Researcher: The target is a PaaI family thioesterase from Slackia: MEDYINQGAHNHIHNIEGFDTMSLIELEEGRAVVQAKTGTGFANTRNFIHGGVLMALCDMTASAAVYSYGKRNVTLQCGFNFLHGVDVDDESVMTCEADVAHNGRKTVVVDVVVKDPKGRVCVKATFTQFVVQIMGPEDEIPMTPSQKAAI

The starting design is a 76-residue minibinder: SRREAVEELLEALENGEEEEDEEAEFAFFISAFQYLNSSDPELRELIRDVTYADDDEVNAAELAAIRYMKENGYEF

The predicted pose of the binder on its target:
Amino acid sequence: MEDYINQGAHNHIHNIEGFDTMSLIELEEGRAVVQAKTGTGFANTRNFIHGGVLMALCDMTASAAVYSYGKRNVTLQCGFNFLHGVDVDDESVMTCEADVAHNGRKTVVVDVVVKDPKGRVCVKATFTQFVVQIMGPEDEIPMTPSQKAAI
Amino acid sequence: SRREAVEELLEALENGEEEEDEEAEFAFFISAFQYLNSSDPELRELIRDVTYADDDEVNAAELAAIRYMKENGYEF
Repeated sequence: MEDYINQGAHNHIHNIEGFDTMSLIELEEGRAVVQAKTGTGFANTRNFIHGGVLMALCDMTASAAVYSYGKRNVTLQCGFNFLHGVDVDDESVMTCEADVAHNGRKTVVVDVVVKDPKGRVCVKATFTQFVVQIMGPEDEIPMTPSQKAAI
Repeated sequence: SRREAVEELLEALENGEEEEDEEAEFAFFISAFQYLNSSDPELRELIRDVTYADDDEVNAAELAAIRYMKENGYEF
């Protein structure tokens, strides 16, 4: 995996303001794995992680999987099945796994699952990503607004 | 507008030109995807064809979908 691809995917996951518990654990051609703490403070009234948080985790992980092909991308469409709640627990992580099902010139289709700390599949999703740019070794490293302001 | 962008893309595709205007292609994809769950099985299949097209078939799939949408009165 080229250094600029790894750095781009890393910055995509690690530099999201307001969701800073995500960690890119694995990046391979057509696959990304992200872990996030369940104790993020976004529990619903039944002490489960809010569905919108799980959707954001899925979206960012799907995009990272597309980065593995050197492709900057945006989401066109996604669909979710919420199969089990993810319990909030300060000491544990949830795992999001994205696997590319189709790597096309303009669209990349990504299958995504979220697993709770016990390995139970709690969310299944499919994303269709639109390719906006092919990355190269001389591309600027992506930065958040806060990162840009620091320089 | 999106309609204008998609009509420019259609003209380019009909003339055998390779479309490199990312905005025009994006306009087509967002327009078509609003019908992903429509009751029209032919449109759903055309959208699937564009989504899963091999690299050398993308332009033909786009052309077919745009023509179908235009001829059948779908909005862009």

Where do they meet?

Modeller: All structures and binding effects here are computational predictions, with no experimental measurements behind them. The site spans target strands bearing V74, L76, Q77, H102, T107, V109, T128, F130 and V132, plus a loop containing the positively charged R105 and K106.

On the binder's helix 2, E22 rests against target V132, E25 forms a salt bridge with K106, and F26, F29 and F33 cover the strands. Binder Y52, on helix 3, lies against target H102 and V109, flanked by backbone hydrogen bonds from T51 and A53. Binder D55, V58 and N59 meet target R105. Each variant is compared with the baseline, the best design so far.

Researcher: Is the L36R/D55N variant predicted to bind the target more strongly?

Modeller: No, it appears to bind more weakly. Both binder loop positions keep their contacts, 36 with target Q77 and 55 with the R105 side chain and backbone. Adding a positive charge and removing a negative one may suit this basic site poorly, but neither mutation is isolated.

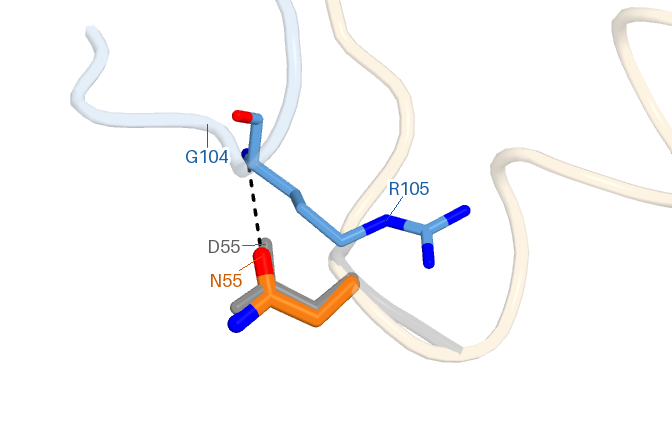
Binder D55N beside target G104 and R105, with the old side chain gray, the new one orange and target residues blue. Throughout, dashed lines are the polar contacts of just the one model drawn; only those that persist from model to model count as bonds in the text.

Researcher: Would F26Y/L36V disrupt binding?

Modeller: No, it is predicted to enhance binding. Binder Y26 keeps an aromatic ring against target V74 and F130, though the L76 contact drops out here, and the shorter V36 only grazes Q77. These contacts do not explain the gain or say which mutation supplies it. Both enter the baseline.

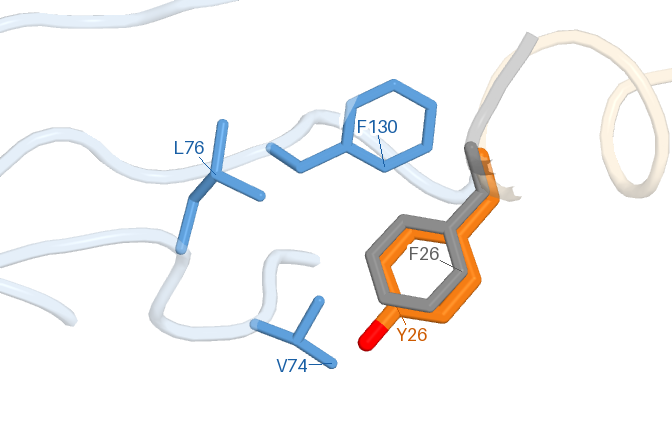
Binder F26Y with target V74, L76 and F130.

Researcher: What happens to binding in the Y52H/N59Y variant?

Modeller: Predicted binding drops sharply. Binder H52 hardly reaches target H102 and V109, which tyrosine covers, and binder T51 loses its backbone hydrogen bond to T107. On helix 4, Y59 trades a hydrogen bond to target R105 for one to K106 and leans on both. The smaller ring at 52 is a plausible cause, though Y59 may contribute.

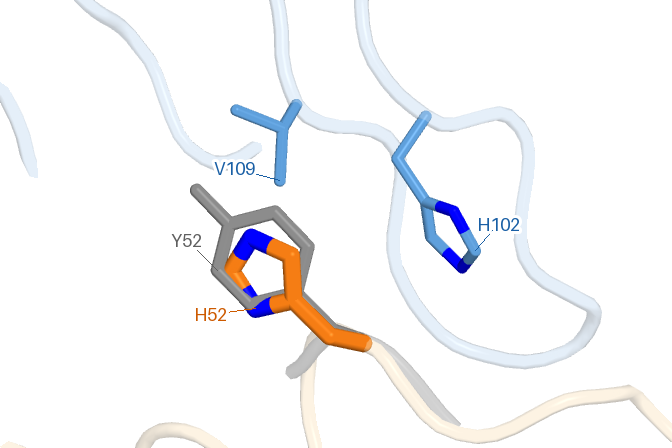
Binder Y52H with target H102 and V109.

Researcher: For Y52R alone, which way does binding move?

Modeller: Steeply downward in the prediction. Arginine still touches target V109 but leaves H102, and the T51 bond to target T107 again disappears. New contacts from binder E25 and V58 do not compensate. A flexible, charged chain seems a poor substitute for a broad ring here.

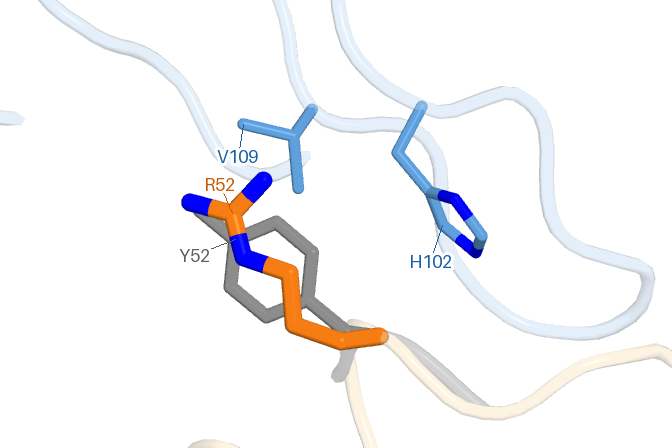
Binder Y52R with target H102 and V109.

Researcher: Does N59D disrupt the binder's association with the target?

Modeller: No, predicted association is essentially unaffected. The hydrogen bond to target R105 becomes a salt bridge, perhaps gaining little because charged groups must give up favorable interactions with water to pair. The baseline keeps N59.

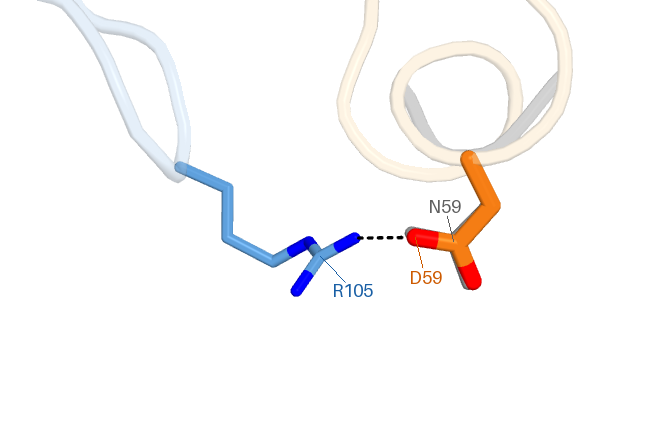
Binder N59D with target R105.

Researcher: Is E20Y/E62Q predicted to bind more strongly?

Modeller: No, it appears comparable. Binder loop position 20 has no stable target contact with either residue. On helix 4, Q62 gives up the glutamate's faint touch on target K106, while binder V58 picks up that lysine. Little seems to be at stake, and neither mutation is kept.

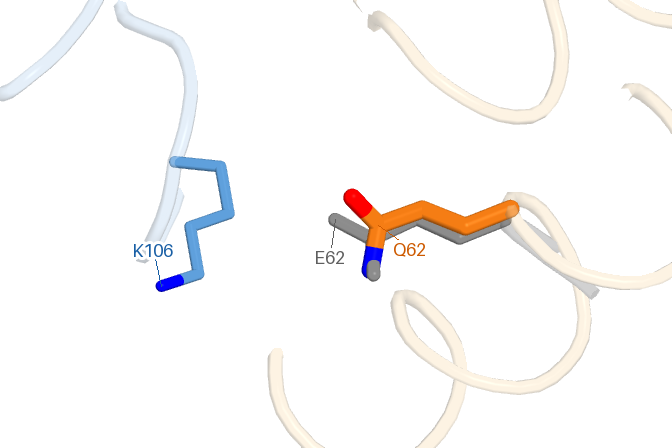
Binder E62Q with target K106.

Researcher: Would E20K/V58A disrupt binding?

Modeller: Yes, modelled binding weakens. Binder K20 makes no lasting target contact, and A58 only brushes target R105, against which valine sits snugly. Binder E25 and E62 gain salt bridges to R105, yet the variant still falls behind. The lost packing, the charge reversal or both could be responsible.

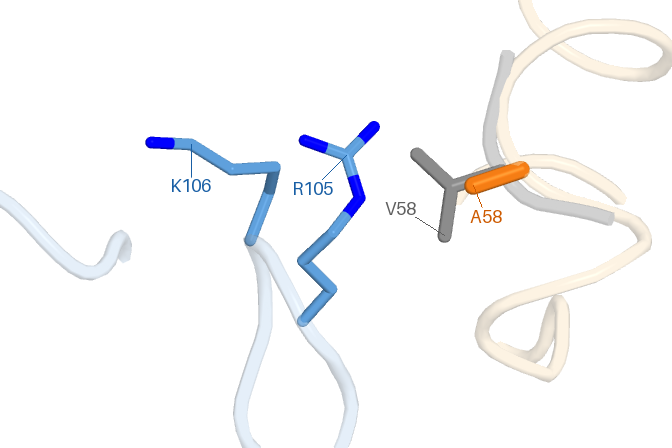
Binder V58A with target R105 and K106.

Researcher: What happens to binding with F29A?

Modeller: It likely goes down. Binder F29 spans target L76, K106, T107 and F130, whereas alanine retains only L76 and F130. Binder F33 also loses target Q77. The ring probably fills space that a methyl group cannot.

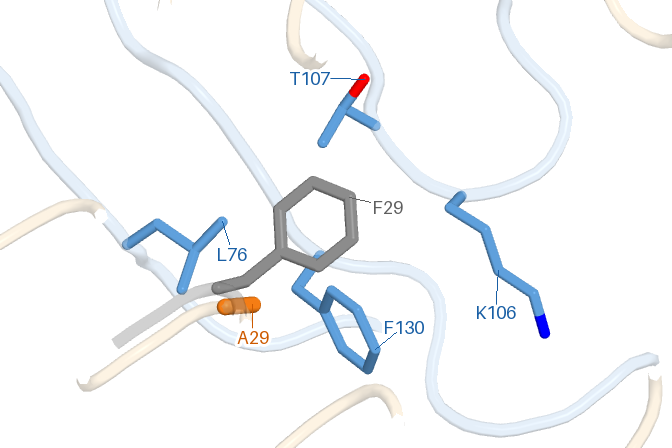
Binder F29A with target L76, K106, T107 and F130.

Researcher: And the direction of any change with F29L?

Modeller: Downward: predicted binding deteriorates. Leucine reaches target L76, T107 and F130 but misses K106, and binder Y26 loses V74. Binder E25 gains target F130 and Y52 gains a backbone hydrogen bond to H102, without making up the difference. Hydrophobicity alone seems insufficient, so the ring's reach and flat shape may matter.

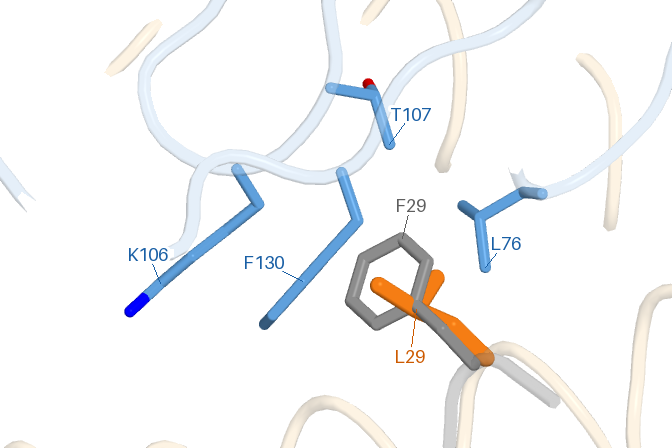
Binder F29L with target L76, K106, T107 and F130.

Researcher: Does S31M disrupt association?

Modeller: Yes, association is predicted to weaken. This position on binder helix 2 has no consistent target contact before or after, so the contacts leave the loss unexplained.

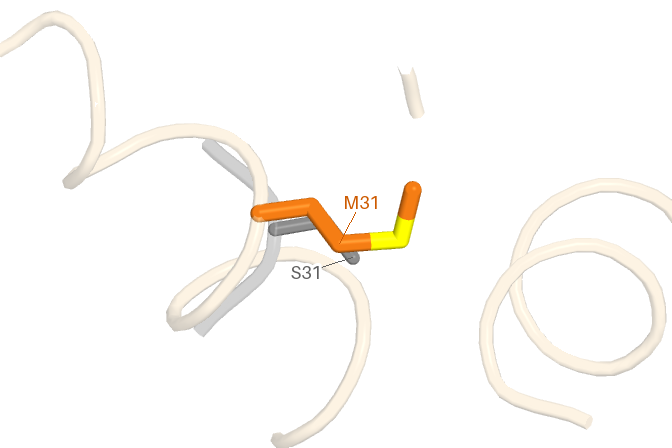
Binder S31M, with no target residue close enough to be drawn.

Researcher: Is Y52G predicted to bind more strongly?

Modeller: No, it appears to bind far more weakly. Glycine removes the side chain that lies against target H102 and V109, and may also loosen binder helix 3. The variant's placement on the target is too uncertain to describe new contacts, which fits an anchoring role for Y52.

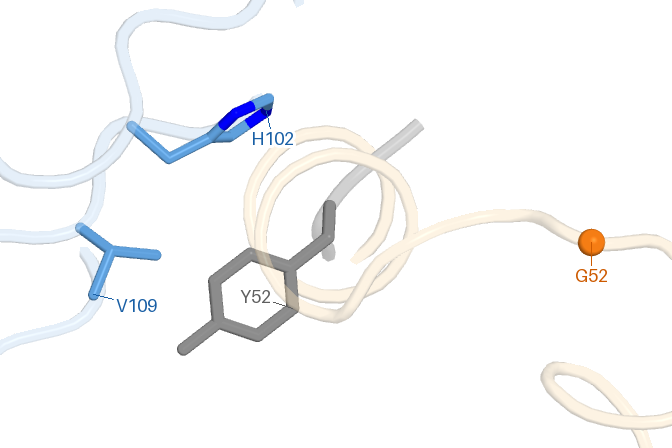
Binder Y52G, laid onto the baseline's pose, with target H102 and V109.

Researcher: Would F33V disrupt binding?

Modeller: No, predicted binding looks undisturbed. Valine keeps the baseline's contacts with target L76 and Q77 but loses T128, while binder E25 gains F130. A smaller hydrophobic residue apparently suffices at this end of helix 2. With no gain, F33 stays.

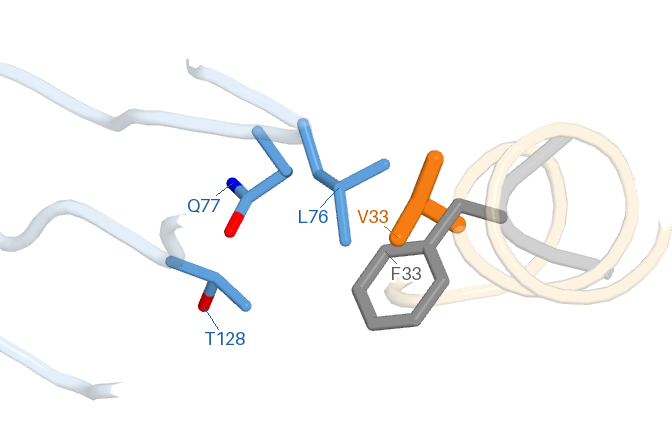
Binder F33V with target L76, Q77 and T128.

Researcher: What happens with Y26A?

Modeller: Binding likely falls a long way. Alanine still touches target F130 but cannot reach V74. That suggests a large side chain is needed to cover the hydrophobic surface across them.

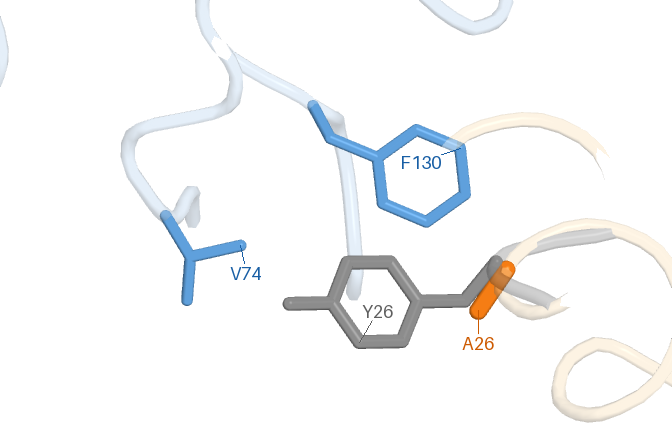
Binder Y26A with target V74 and F130.

Researcher: Which way does binding move with E22V?

Modeller: Upward: predicted binding improves. In the baseline, binder E22 forms a salt bridge with target K106. Valine instead settles against F130 and V132, and burying that nonpolar patch is probably worth more than the ion pair. Binder E25 also gains target F130, V58 gains K106, and D55 adds a backbone hydrogen bond to R105. E22V joins the baseline.

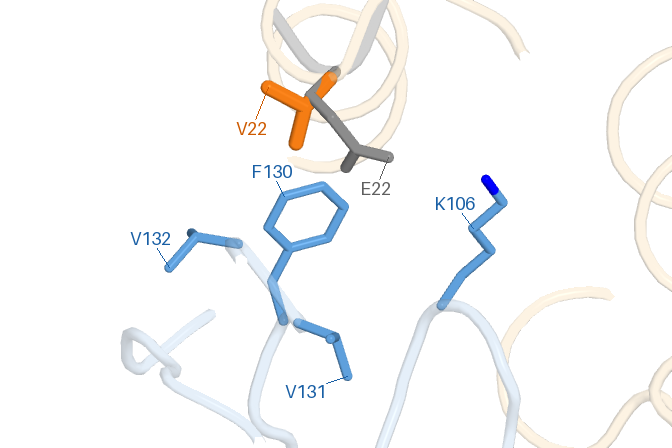
Binder E22V with target K106, F130, V131 and V132.

Researcher: Does V22M/Y52Q disrupt association?

Modeller: Yes, modelled association weakens. Binder M22 retains target F130 and V132, but Q52 scarcely meets H102 and V109. Binder T51 loses its backbone bonds to target H102 and T107, and Y26 loses V74, despite added helix 4 contacts with R105 and K106. Given the other substitutions at 52, glutamine is the likelier cause, though methionine's effect is not separated.

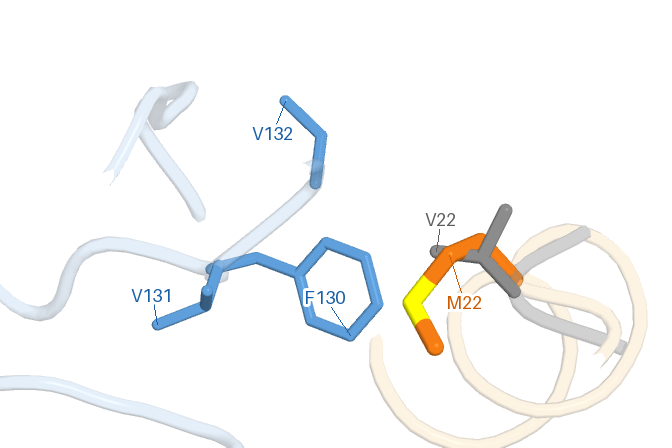
Binder V22M with target F130, V131 and V132.

Researcher: Is E25A/F29Y predicted to bind more strongly?

Modeller: No, it appears comparable. Binder Y29 preserves the phenylalanine's contacts with target L76, K106, T107 and F130. A25 keeps F130 but loses the K106 salt bridge, V58 shifts from K106 to R105, and the D55 backbone loses its bond to R105. The salt bridge looks dispensable while a ring remains at 29, although the mutations could offset each other. Neither is kept.

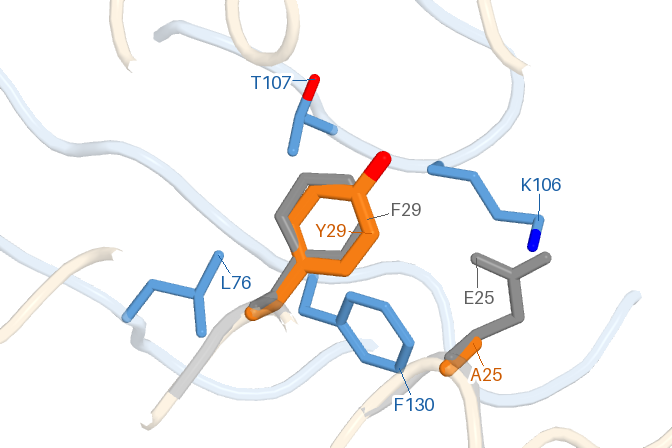
Binder E25A/F29Y with target L76, K106, T107 and F130.

Researcher: Which design is best overall?

Modeller: E22V/F26Y/L36V, which has a confidently modelled interface and is predicted to bind far better than the start: SRREAVEELLEALENGEEEEDVEAEYAFFISAFQYVNSSDPELRELIRDVTYADDDEVNAAELAAIRYMKENGYEF

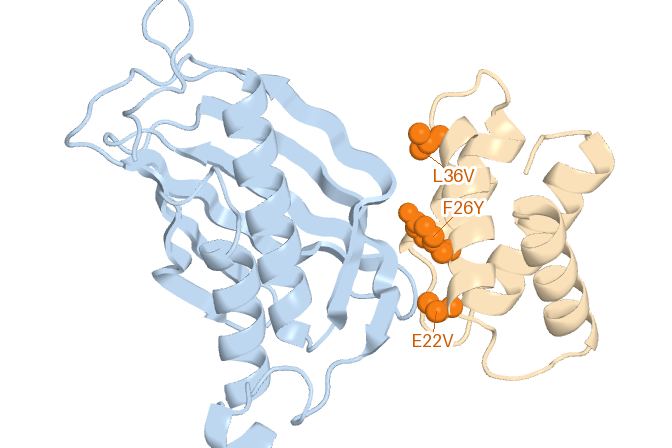
The final complex, with the target pale blue, the binder pale orange and side chains that differ from the start as orange spheres.

Researcher: What does this target want from a binder?

Modeller: The predictions favor broad aromatic and hydrophobic coverage of its strands. Keep tyrosine at binder 52 against target H102 and V109, with the neighboring backbone bonds to H102 and T107. Keep rings at binder 26, over V74 and F130, and at 29, over L76, K106, T107 and F130. At binder 22, valine against F130 and V132 is favored over glutamate, while 33 tolerates a smaller hydrophobic residue.

Binder D55, V58 and N59 suit the target's R105 and K106 loop, but extra salt bridges there bring no evident benefit. Avoid replacing Y52 or shrinking 26 or 29. Be wary of adding positive charge, though that evidence comes from paired mutations, and do not assume that a position without target contacts, such as binder 31, is free to change.